# Edits to an antibody Fv modelled against a DUF1904 domain-containing protein

The starting design was an antibody Fv whose heavy and light variable domains both contacted the target, a DUF1904 domain-containing protein. All structures and binding outcomes described here were estimated by computation, and none was measured.

Target sequence: MPHIVFRGITTEQLKHISKPLVEELAEICECGTDNFTLELPSSTFVFNGEEIEAFPLIEVKWFERGQEIRNRFAKAITTYVMDFGLPEVEVVFTVFTESAYYINGKHCAS

Starting design: VH: QVQLQQSGTELVMPGASVKMSCKASGYNILRYSIHWVKQRPGQGLEWIGSIFPKNLHISHNEKFKGKATLTVDESSSTAYMQLSSLTSEDSAVYFCSRQGRTTTLLNYWGQGTSVTVSS VL: DIVLTQSPAILSVSPGERVSFSCRASQNISSLLHWYQQRTNESPRLIIKYASKLESGIPSRFSGSGSGTDFTLSINSVESEDIADYYCQQSAKLPYTFGGGTKLELK

Modelled complex:
């Protein structure tokens, strides 16, 4: 159920890599590609009272799979994004708690 | 107002080196890569590489590795390109360019520096 | 490297005519294709980004279309100020590459 939020790239860039990136990430997780959601929100970056240009900032929201899998995820995402010519890419991870994740009103904890 | 002011025409001997400059103004140089592009007379445009001043990350077109050296001086807001071991193939106009607002679009350009390698 | 092939090399048209420029990529680059105008003794100027989006300050007579490998720049009514060389450029993968260019001239 990885939900990946991209900032600091364009819709055109995300569309270009979405299929090969998700295929690689799904292989790393040993799950189906239909478990992935990619999002590109509209956002405004602010620094020192001014609007600044966004930079590549990618957030992976998921159920934890350990440090080794996380490293492979981060590396894959970074490689695809830097290959556009973007010289700096940040990847951060946010972990879901099963009892706090609801589908049709029922949480995912057993 | 974003401006890229390049150094003047260079007449140089084969085998020499030349270092050209691209002075940036009207924006924070740390936040944007400077790109370099070659144009030979009657030829198309050729991307040489880029430098990101914040972390000094350099991307090179493999064709120009060893030929072009990219540097930046933050205190003067100036990017530099040095071409080494000059040949007649290096006679061209060299542009610096800054990426656009959201990605690596090349939407701000300097006026170009002409390099002529004489025999 | 992604090769961009522009055709024709030269377009000769009369003022007011519609003109189209072709760019073909050696592999799928989605919409990561941009168009530049370069007048004689000037630096290049970005006119179309992401295949079809008009850059700010560019006249609406310019338009772009295409996705994947085949791309077109169009001017719906050529003006004398449009006399220039036109280049396509891809940003899908490093190194960035340009097409060989198409020269637009008036008859």

Binder residues carry the prefix H: (heavy chain) or L: (light chain), and residues without a prefix belong to the target. Numbering runs sequentially along each chain and follows no antibody convention.

The heavy chain lay against target loops. H:Y32 and the backbone of H:R101 hydrogen-bonded to E53, and H:T104 rested on L86. In CDR-H2, H:F52 and H:H57 flanked P87, H:N55 bonded to its backbone, and H:K54 formed a salt bridge with E88.

The light chain covered the helical part of the site. L:L32 sat against E12, Q13, H16 and F84, while L:S30 hydrogen-bonded to H16 and L:K53 paired with E12. L:L94 and L:Y96 held the backbone of D83 and F84, respectively. Each mutant was made from, and compared with, the best design up to that point, called the working design.

Mutant 1. H:R98Y, at the base of CDR-H3, was predicted to leave binding essentially unchanged. Neither arginine nor tyrosine made steady contact with the target. Elsewhere, E53 lost its hydrogen bond from H:Y32 and its packing against H:R101, apparently at little cost. The starting design remained the working design.

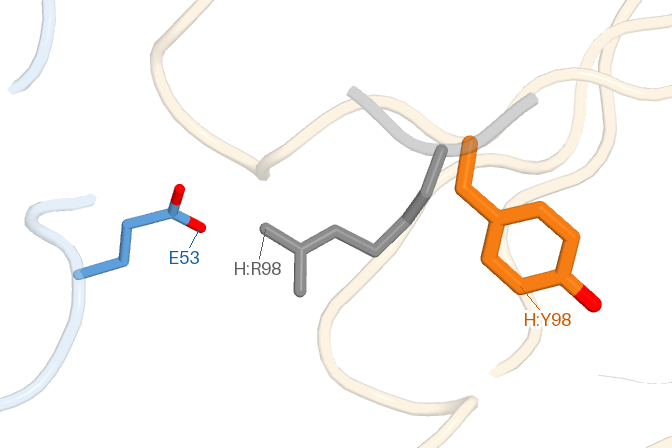
H:R98Y is shown with E53, with the old side chain in gray, the new one in orange and the target in blue. In every panel, a dashed line is a polar contact in that particular model; the discussion ignores those that don't recur across predictions.

Mutant 2. H:Y32L, in CDR-H1, performed about as well as the working design in silico. Tyrosine had lain against E53 and hydrogen-bonded to it, whereas leucine, shorter and without a hydroxyl, only grazed it. The bond from the H:R101 backbone to E53 also disappeared. These bonds may add little because a glutamate on a loop can bond to water instead. The edit was not kept.

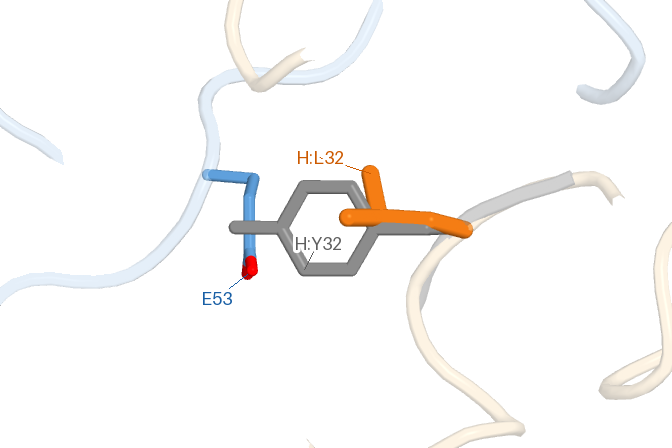
H:Y32L is shown with target residue E53.

Mutant 3. H:T103L, in CDR-H3, was expected to be neither a stronger nor a weaker binder. Threonine had only brushed T10, Q13 and L86, and the larger leucine settled against G8 and L86. A nonpolar side chain is a reasonable partner for that surface, but the added contact brought no clear benefit, and threonine stayed.

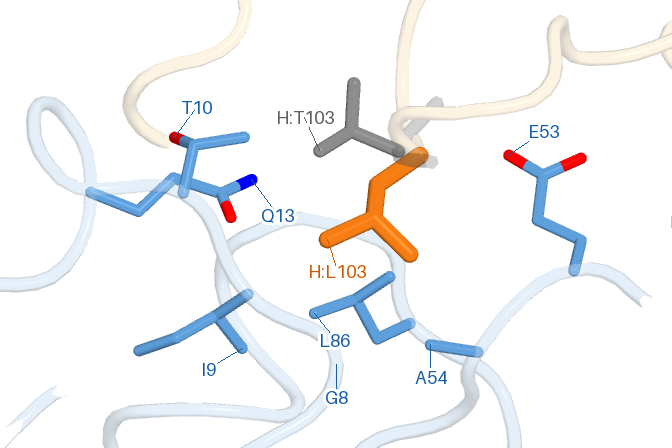
H:T103L is shown among target residues including G8, T10, Q13 and L86.

Mutant 4. L:S30T, in CDR-L1, was predicted to bind better. Threonine, like serine, hydrogen-bonded to H16 and lay against that helical residue. Because the contacts were the same, they did not explain the gain. Threonine keeps the hydroxyl and adds a methyl group, which may have steadied the side chain or improved its fit to the histidine. This mutant became the working design.

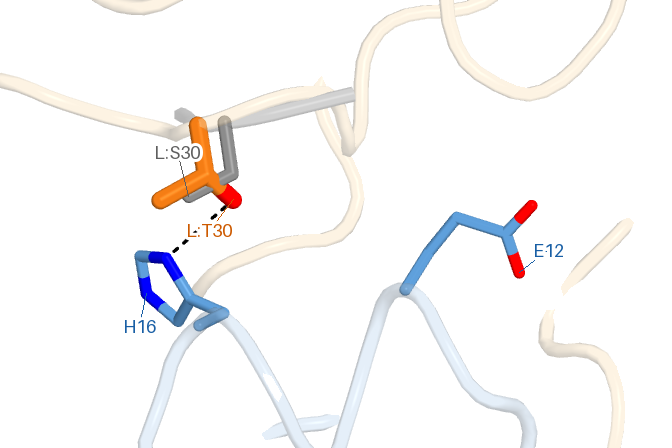
L:S30T is shown with target residues E12 and H16.

Mutant 5. H:T104W, in CDR-H3, was predicted to stabilize the complex. Threonine had touched F84 and L86. Tryptophan spread across P56, L86 and P87 and hydrogen-bonded to the backbone of G8. Its indole offers a broad nonpolar face and an NH donor, a plausible match for a hydrophobic patch bordered by exposed backbone.

The surrounding contacts shifted as well. H:R31 gained a salt bridge with E53, and H:Q99 and H:R101 gained hydrogen bonds to the backbone of G85 and A54, respectively. H:T102 lost its contacts with G8, Q13 and A54. The gain may therefore reflect both the ring itself and a reseating of the loops. The edit was carried forward.

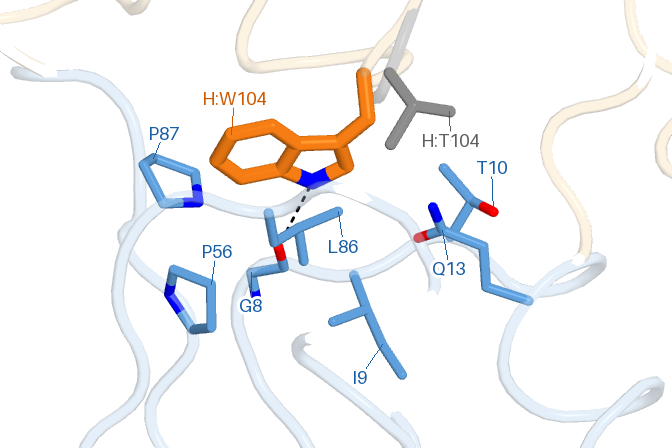
H:T104W is shown with target residues including G8, P56, L86 and P87.

Mutant 6. L:N28M, in CDR-L1, was expected to be a much weaker binder. Asparagine and methionine each made only glancing contact with H16, so local contacts did not account for the drop. On the heavy chain, the salt bridges from H:R31 to E53 and from H:R101 to E88 were lost. Replacing a small polar residue with a long nonpolar one may have altered the loop and the seating of the Fv, although that link was uncertain. Asparagine was retained.

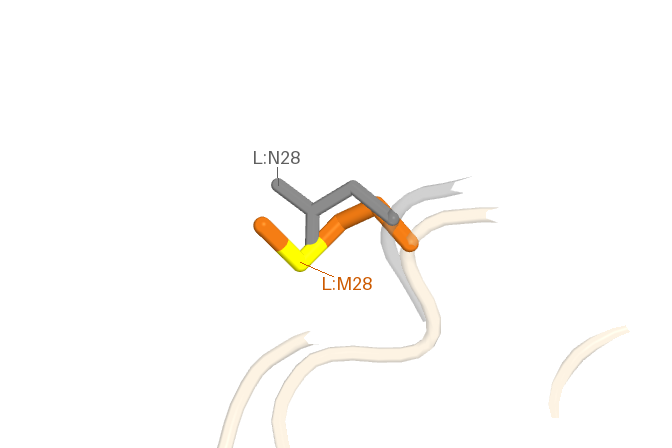
L:N28M is shown, with no target residue close enough to be drawn.

Mutant 7. H:N107D, near the end of CDR-H3, outperformed the working design in silico. Neither residue contacted the target steadily, leaving the gain without a direct explanation. In many antibodies an aspartate here pairs with an arginine at the base of the loop, so an interaction with H:R98 that supports CDR-H3 was one untested possibility. The edit joined L:S30T and H:T104W in the working design.

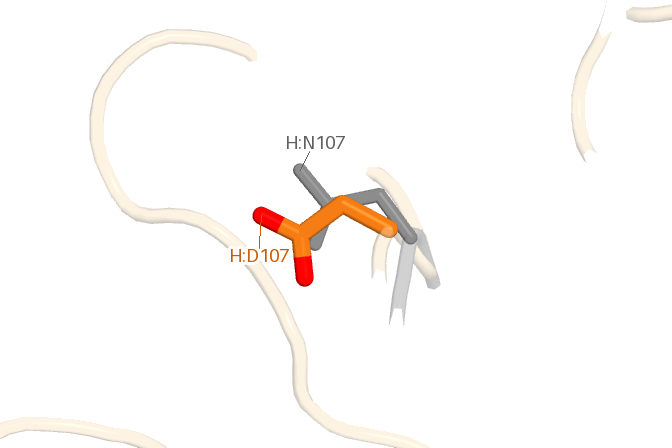
H:N107D is shown, with no target residue near enough to appear.

Mutant 8. L:Y96D, in CDR-L3, was predicted to destabilize the complex. Tyrosine had covered F84 and G85 and hydrogen-bonded to the F84 backbone, whereas aspartate made no steady target contact. The short, charged side chain probably could neither reach this end of the helix nor replace the nonpolar surface of the ring. The edit was discarded.

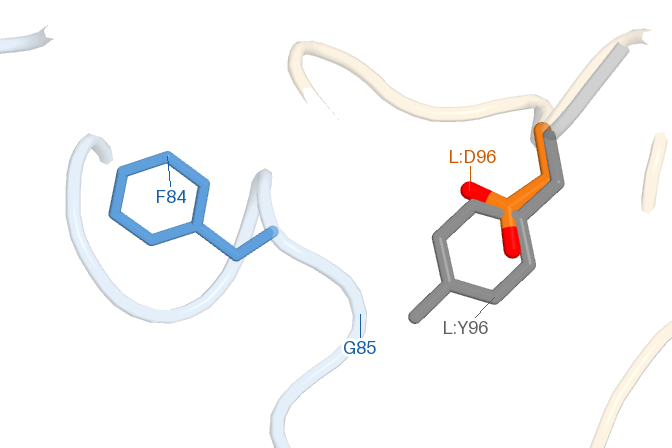
L:Y96D is shown with target residues F84 and G85.

Mutant 9. H:N55R, in CDR-H2, left predicted binding about where it was. Arginine gave up the asparagine's hydrogen bond to the P87 backbone and formed salt bridges with E88 and E90. The charges were complementary, but the cost of desolvating and ordering a long side chain, together with the lost bond, may have cancelled the benefit. The working design was unchanged.

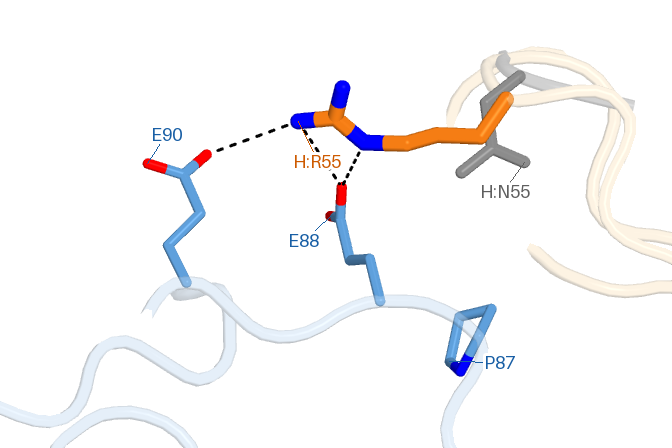
H:N55R is shown with target residues P87, E88 and E90.

Mutant 10. L:L94Y, in CDR-L3, was predicted to bind worse. Tyrosine preserved both the main-chain hydrogen bond with D83 and the contact with G85, so no lost interaction explained the result. The larger, more rigid ring may have fitted less comfortably than leucine against the backbone there. Leucine was kept.

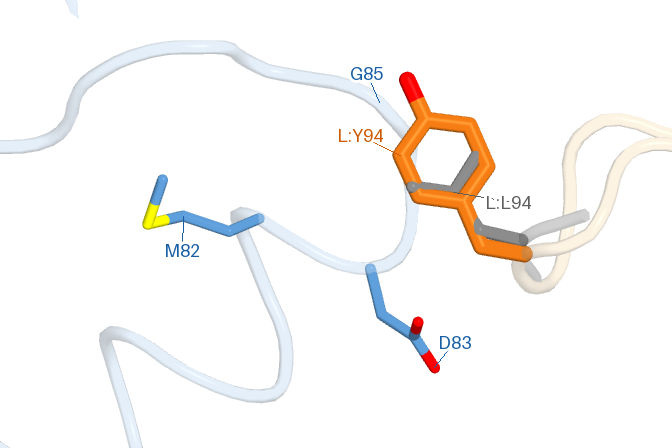
L:L94Y is shown with target residues M82, D83 and G85.

Mutant 11. H:Y32H, in CDR-H1, had no appreciable effect on the predicted stability of the complex. Histidine, though aromatic and able to hydrogen-bond, is shorter than tyrosine and made only marginal contact with E53. As with leucine in mutant 2, the tyrosine's bond and packing appeared dispensable. The edit was not adopted.

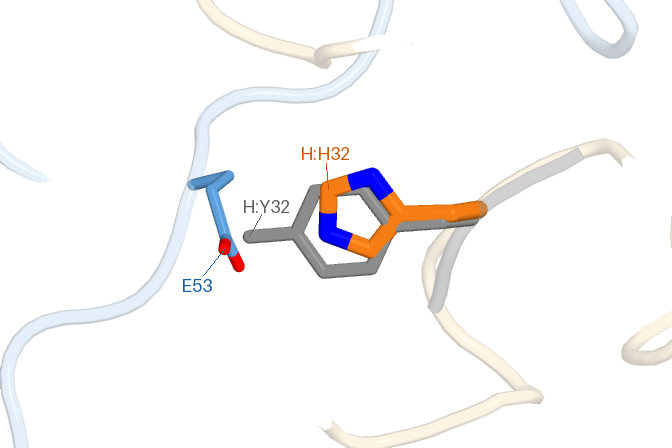
H:Y32H is shown beside target residue E53.

Mutant 12. H:R101M, in CDR-H3, underperformed in silico. In the working design, arginine lay along E53, hydrogen-bonded to the A54 backbone and formed a salt bridge with E88. Methionine rested against E53 and F55 but made neither polar interaction, and H:N55 also lost its bond to P87. This suggested that a long side chain alone was insufficient and that the charged, hydrogen-bonding tip mattered between these acidic loops. Arginine stayed.

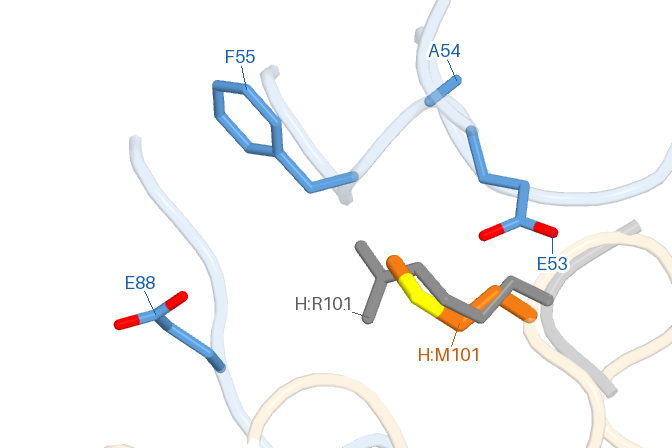
H:R101M is shown with target residues E53, A54, F55 and E88.

Mutant 13. L:L32M, in CDR-L1, was predicted to bind about equally well. Methionine lay against E12, Q13, H16 and F84, just as leucine had. The space between these helical residues seemed to accept either medium-sized nonpolar side chain. With no gain, the edit was set aside.

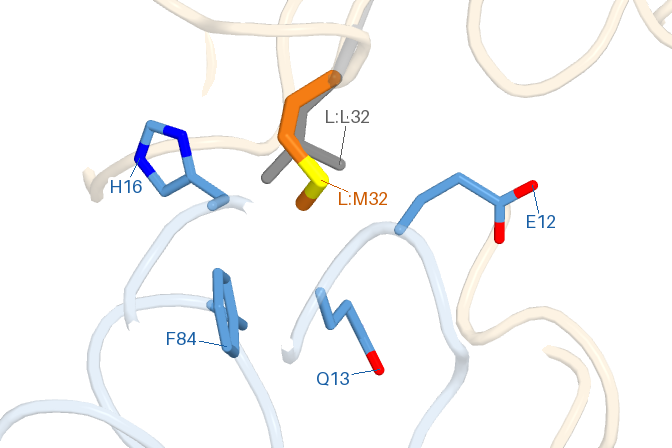
L:L32M is shown with target residues E12, Q13, H16 and F84.

Mutant 14. L:L94S, in CDR-L3, was predicted to destabilize the complex severely. Serine lost the leucine's contact with G85 and the main-chain bond with D83, which it now only skimmed. L:Y96 exchanged its bond to the F84 backbone for bonds to the backbone of D83 and G85, and H:R101 lost its salt bridge with E88. Although the bond from L:L94 did not involve its side chain, sufficient bulk may have been needed to hold the loop in place. Together with mutant 10, this pointed to a preference for a nonpolar residue of intermediate size. The edit was rejected.

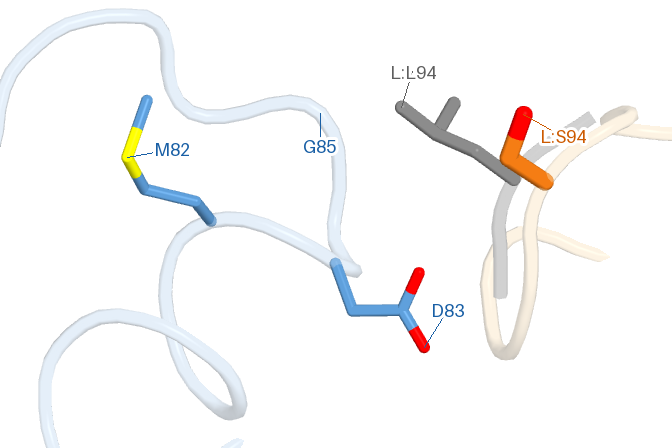
L:L94S is shown with target residues M82, D83 and G85.

Mutant 15. L:S91E, in CDR-L3, was expected to be a weaker binder. Serine had made only slight contact with F84. Glutamate reached Q13 and hydrogen-bonded to it, and L:Y50 gained a bond to T10. The new bonds did not explain a decline, but they may have been outweighed by the cost of placing a negative charge near F84 on an already acidic site. Serine was retained.

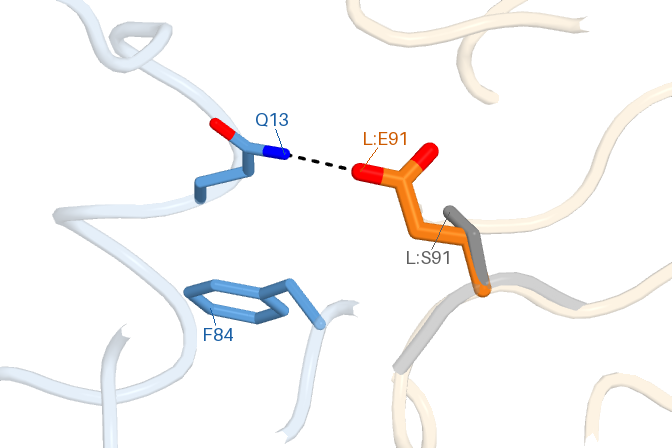
L:S91E is shown with target residues Q13 and F84.

Mutant 16. L:S91T, at the same position, matched the working design in silico. Threonine, like serine, scarcely reached F84. A small neutral residue thus appeared to be tolerated where the longer, charged glutamate was not. The working design did not change.

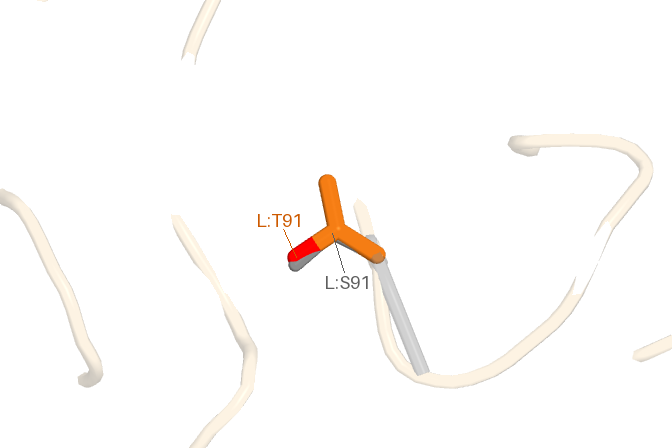
L:S91T is shown, with no target residue within drawing range.

Mutant 17. H:W104S, in CDR-H3, was predicted to bind worse. Serine hydrogen-bonded to Q13 and the F84 backbone but gave up the tryptophan's bond to G8 and its coverage of P56, L86 and P87. The H:R31 salt bridge and the H:Q99 bond that had appeared with tryptophan were lost. H:T102 returned to G8, and H:R101 moved its packing from E53 to F55 while bonding to E53 through its backbone. Serine and threonine had now each fared worse than tryptophan, suggesting that a small hydroxyl side chain could not substitute for the broad ring. Tryptophan was kept.

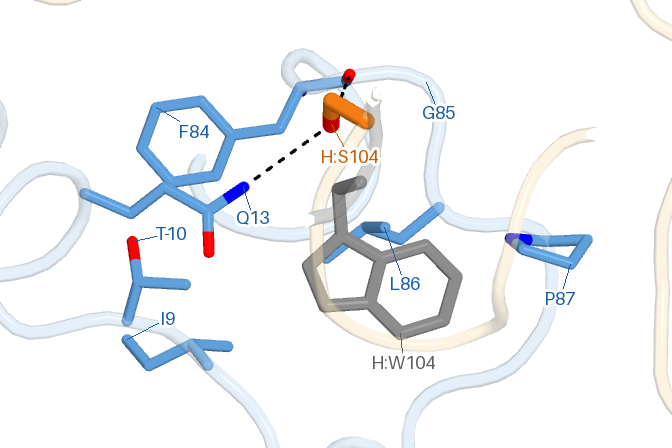
H:W104S is shown with target residues including Q13, F84, L86 and P87.

The best design overall was mutant 7, which carried H:T104W + H:N107D + L:S30T. It was predicted to bind far better than the starting design, and its interface was modelled with confidence.

Final design: VH: QVQLQQSGTELVMPGASVKMSCKASGYNILRYSIHWVKQRPGQGLEWIGSIFPKNLHISHNEKFKGKATLTVDESSSTAYMQLSSLTSEDSAVYFCSRQGRTTWLLDYWGQGTSVTVSS VL: DIVLTQSPAILSVSPGERVSFSCRASQNITSLLHWYQQRTNESPRLIIKYASKLESGIPSRFSGSGSGTDFTLSINSVESEDIADYYCQQSAKLPYTFGGGTKLELK

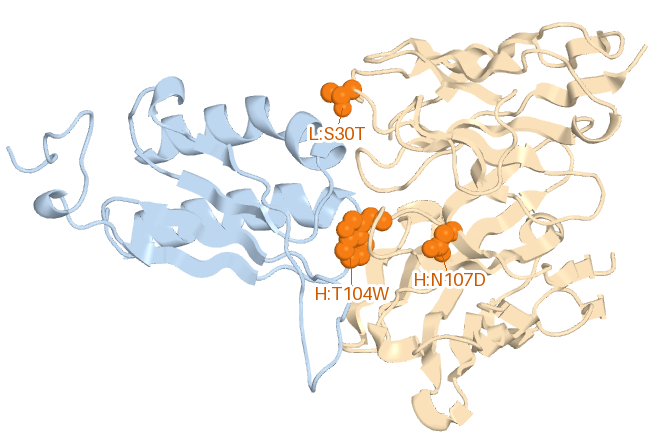
The final complex is shown with the target in pale blue, the binder in pale orange and the side chains that differ from the start as orange spheres.

The predictions favored a binder that covered the target's nonpolar surface while bonding to the adjacent backbone. Tryptophan at H:104 did this over P56, L86, P87 and G8. Along D83 to G85, the preferred residues were tyrosine at L:96 and leucine at L:94, where both a larger ring and a small polar side chain were predicted to weaken binding. Between the acidic loops, arginine was favored at H:101, linking the A54 backbone to E88. On the helical side, threonine at L:30 suited H16, and either leucine or methionine served at L:32.

The predictions also favored aspartate at H:107 and asparagine over methionine at L:28, although neither position made substantial target contact. H:32 was tolerant of the substitutions tried, and extra packing at H:103 or salt bridges from H:55 brought no predicted gain. The changes to avoid, on these computations, were acidic residues near F84 at L:91 or L:96, small polar residues at L:94 or H:104, and loss of the charged side chain at H:101.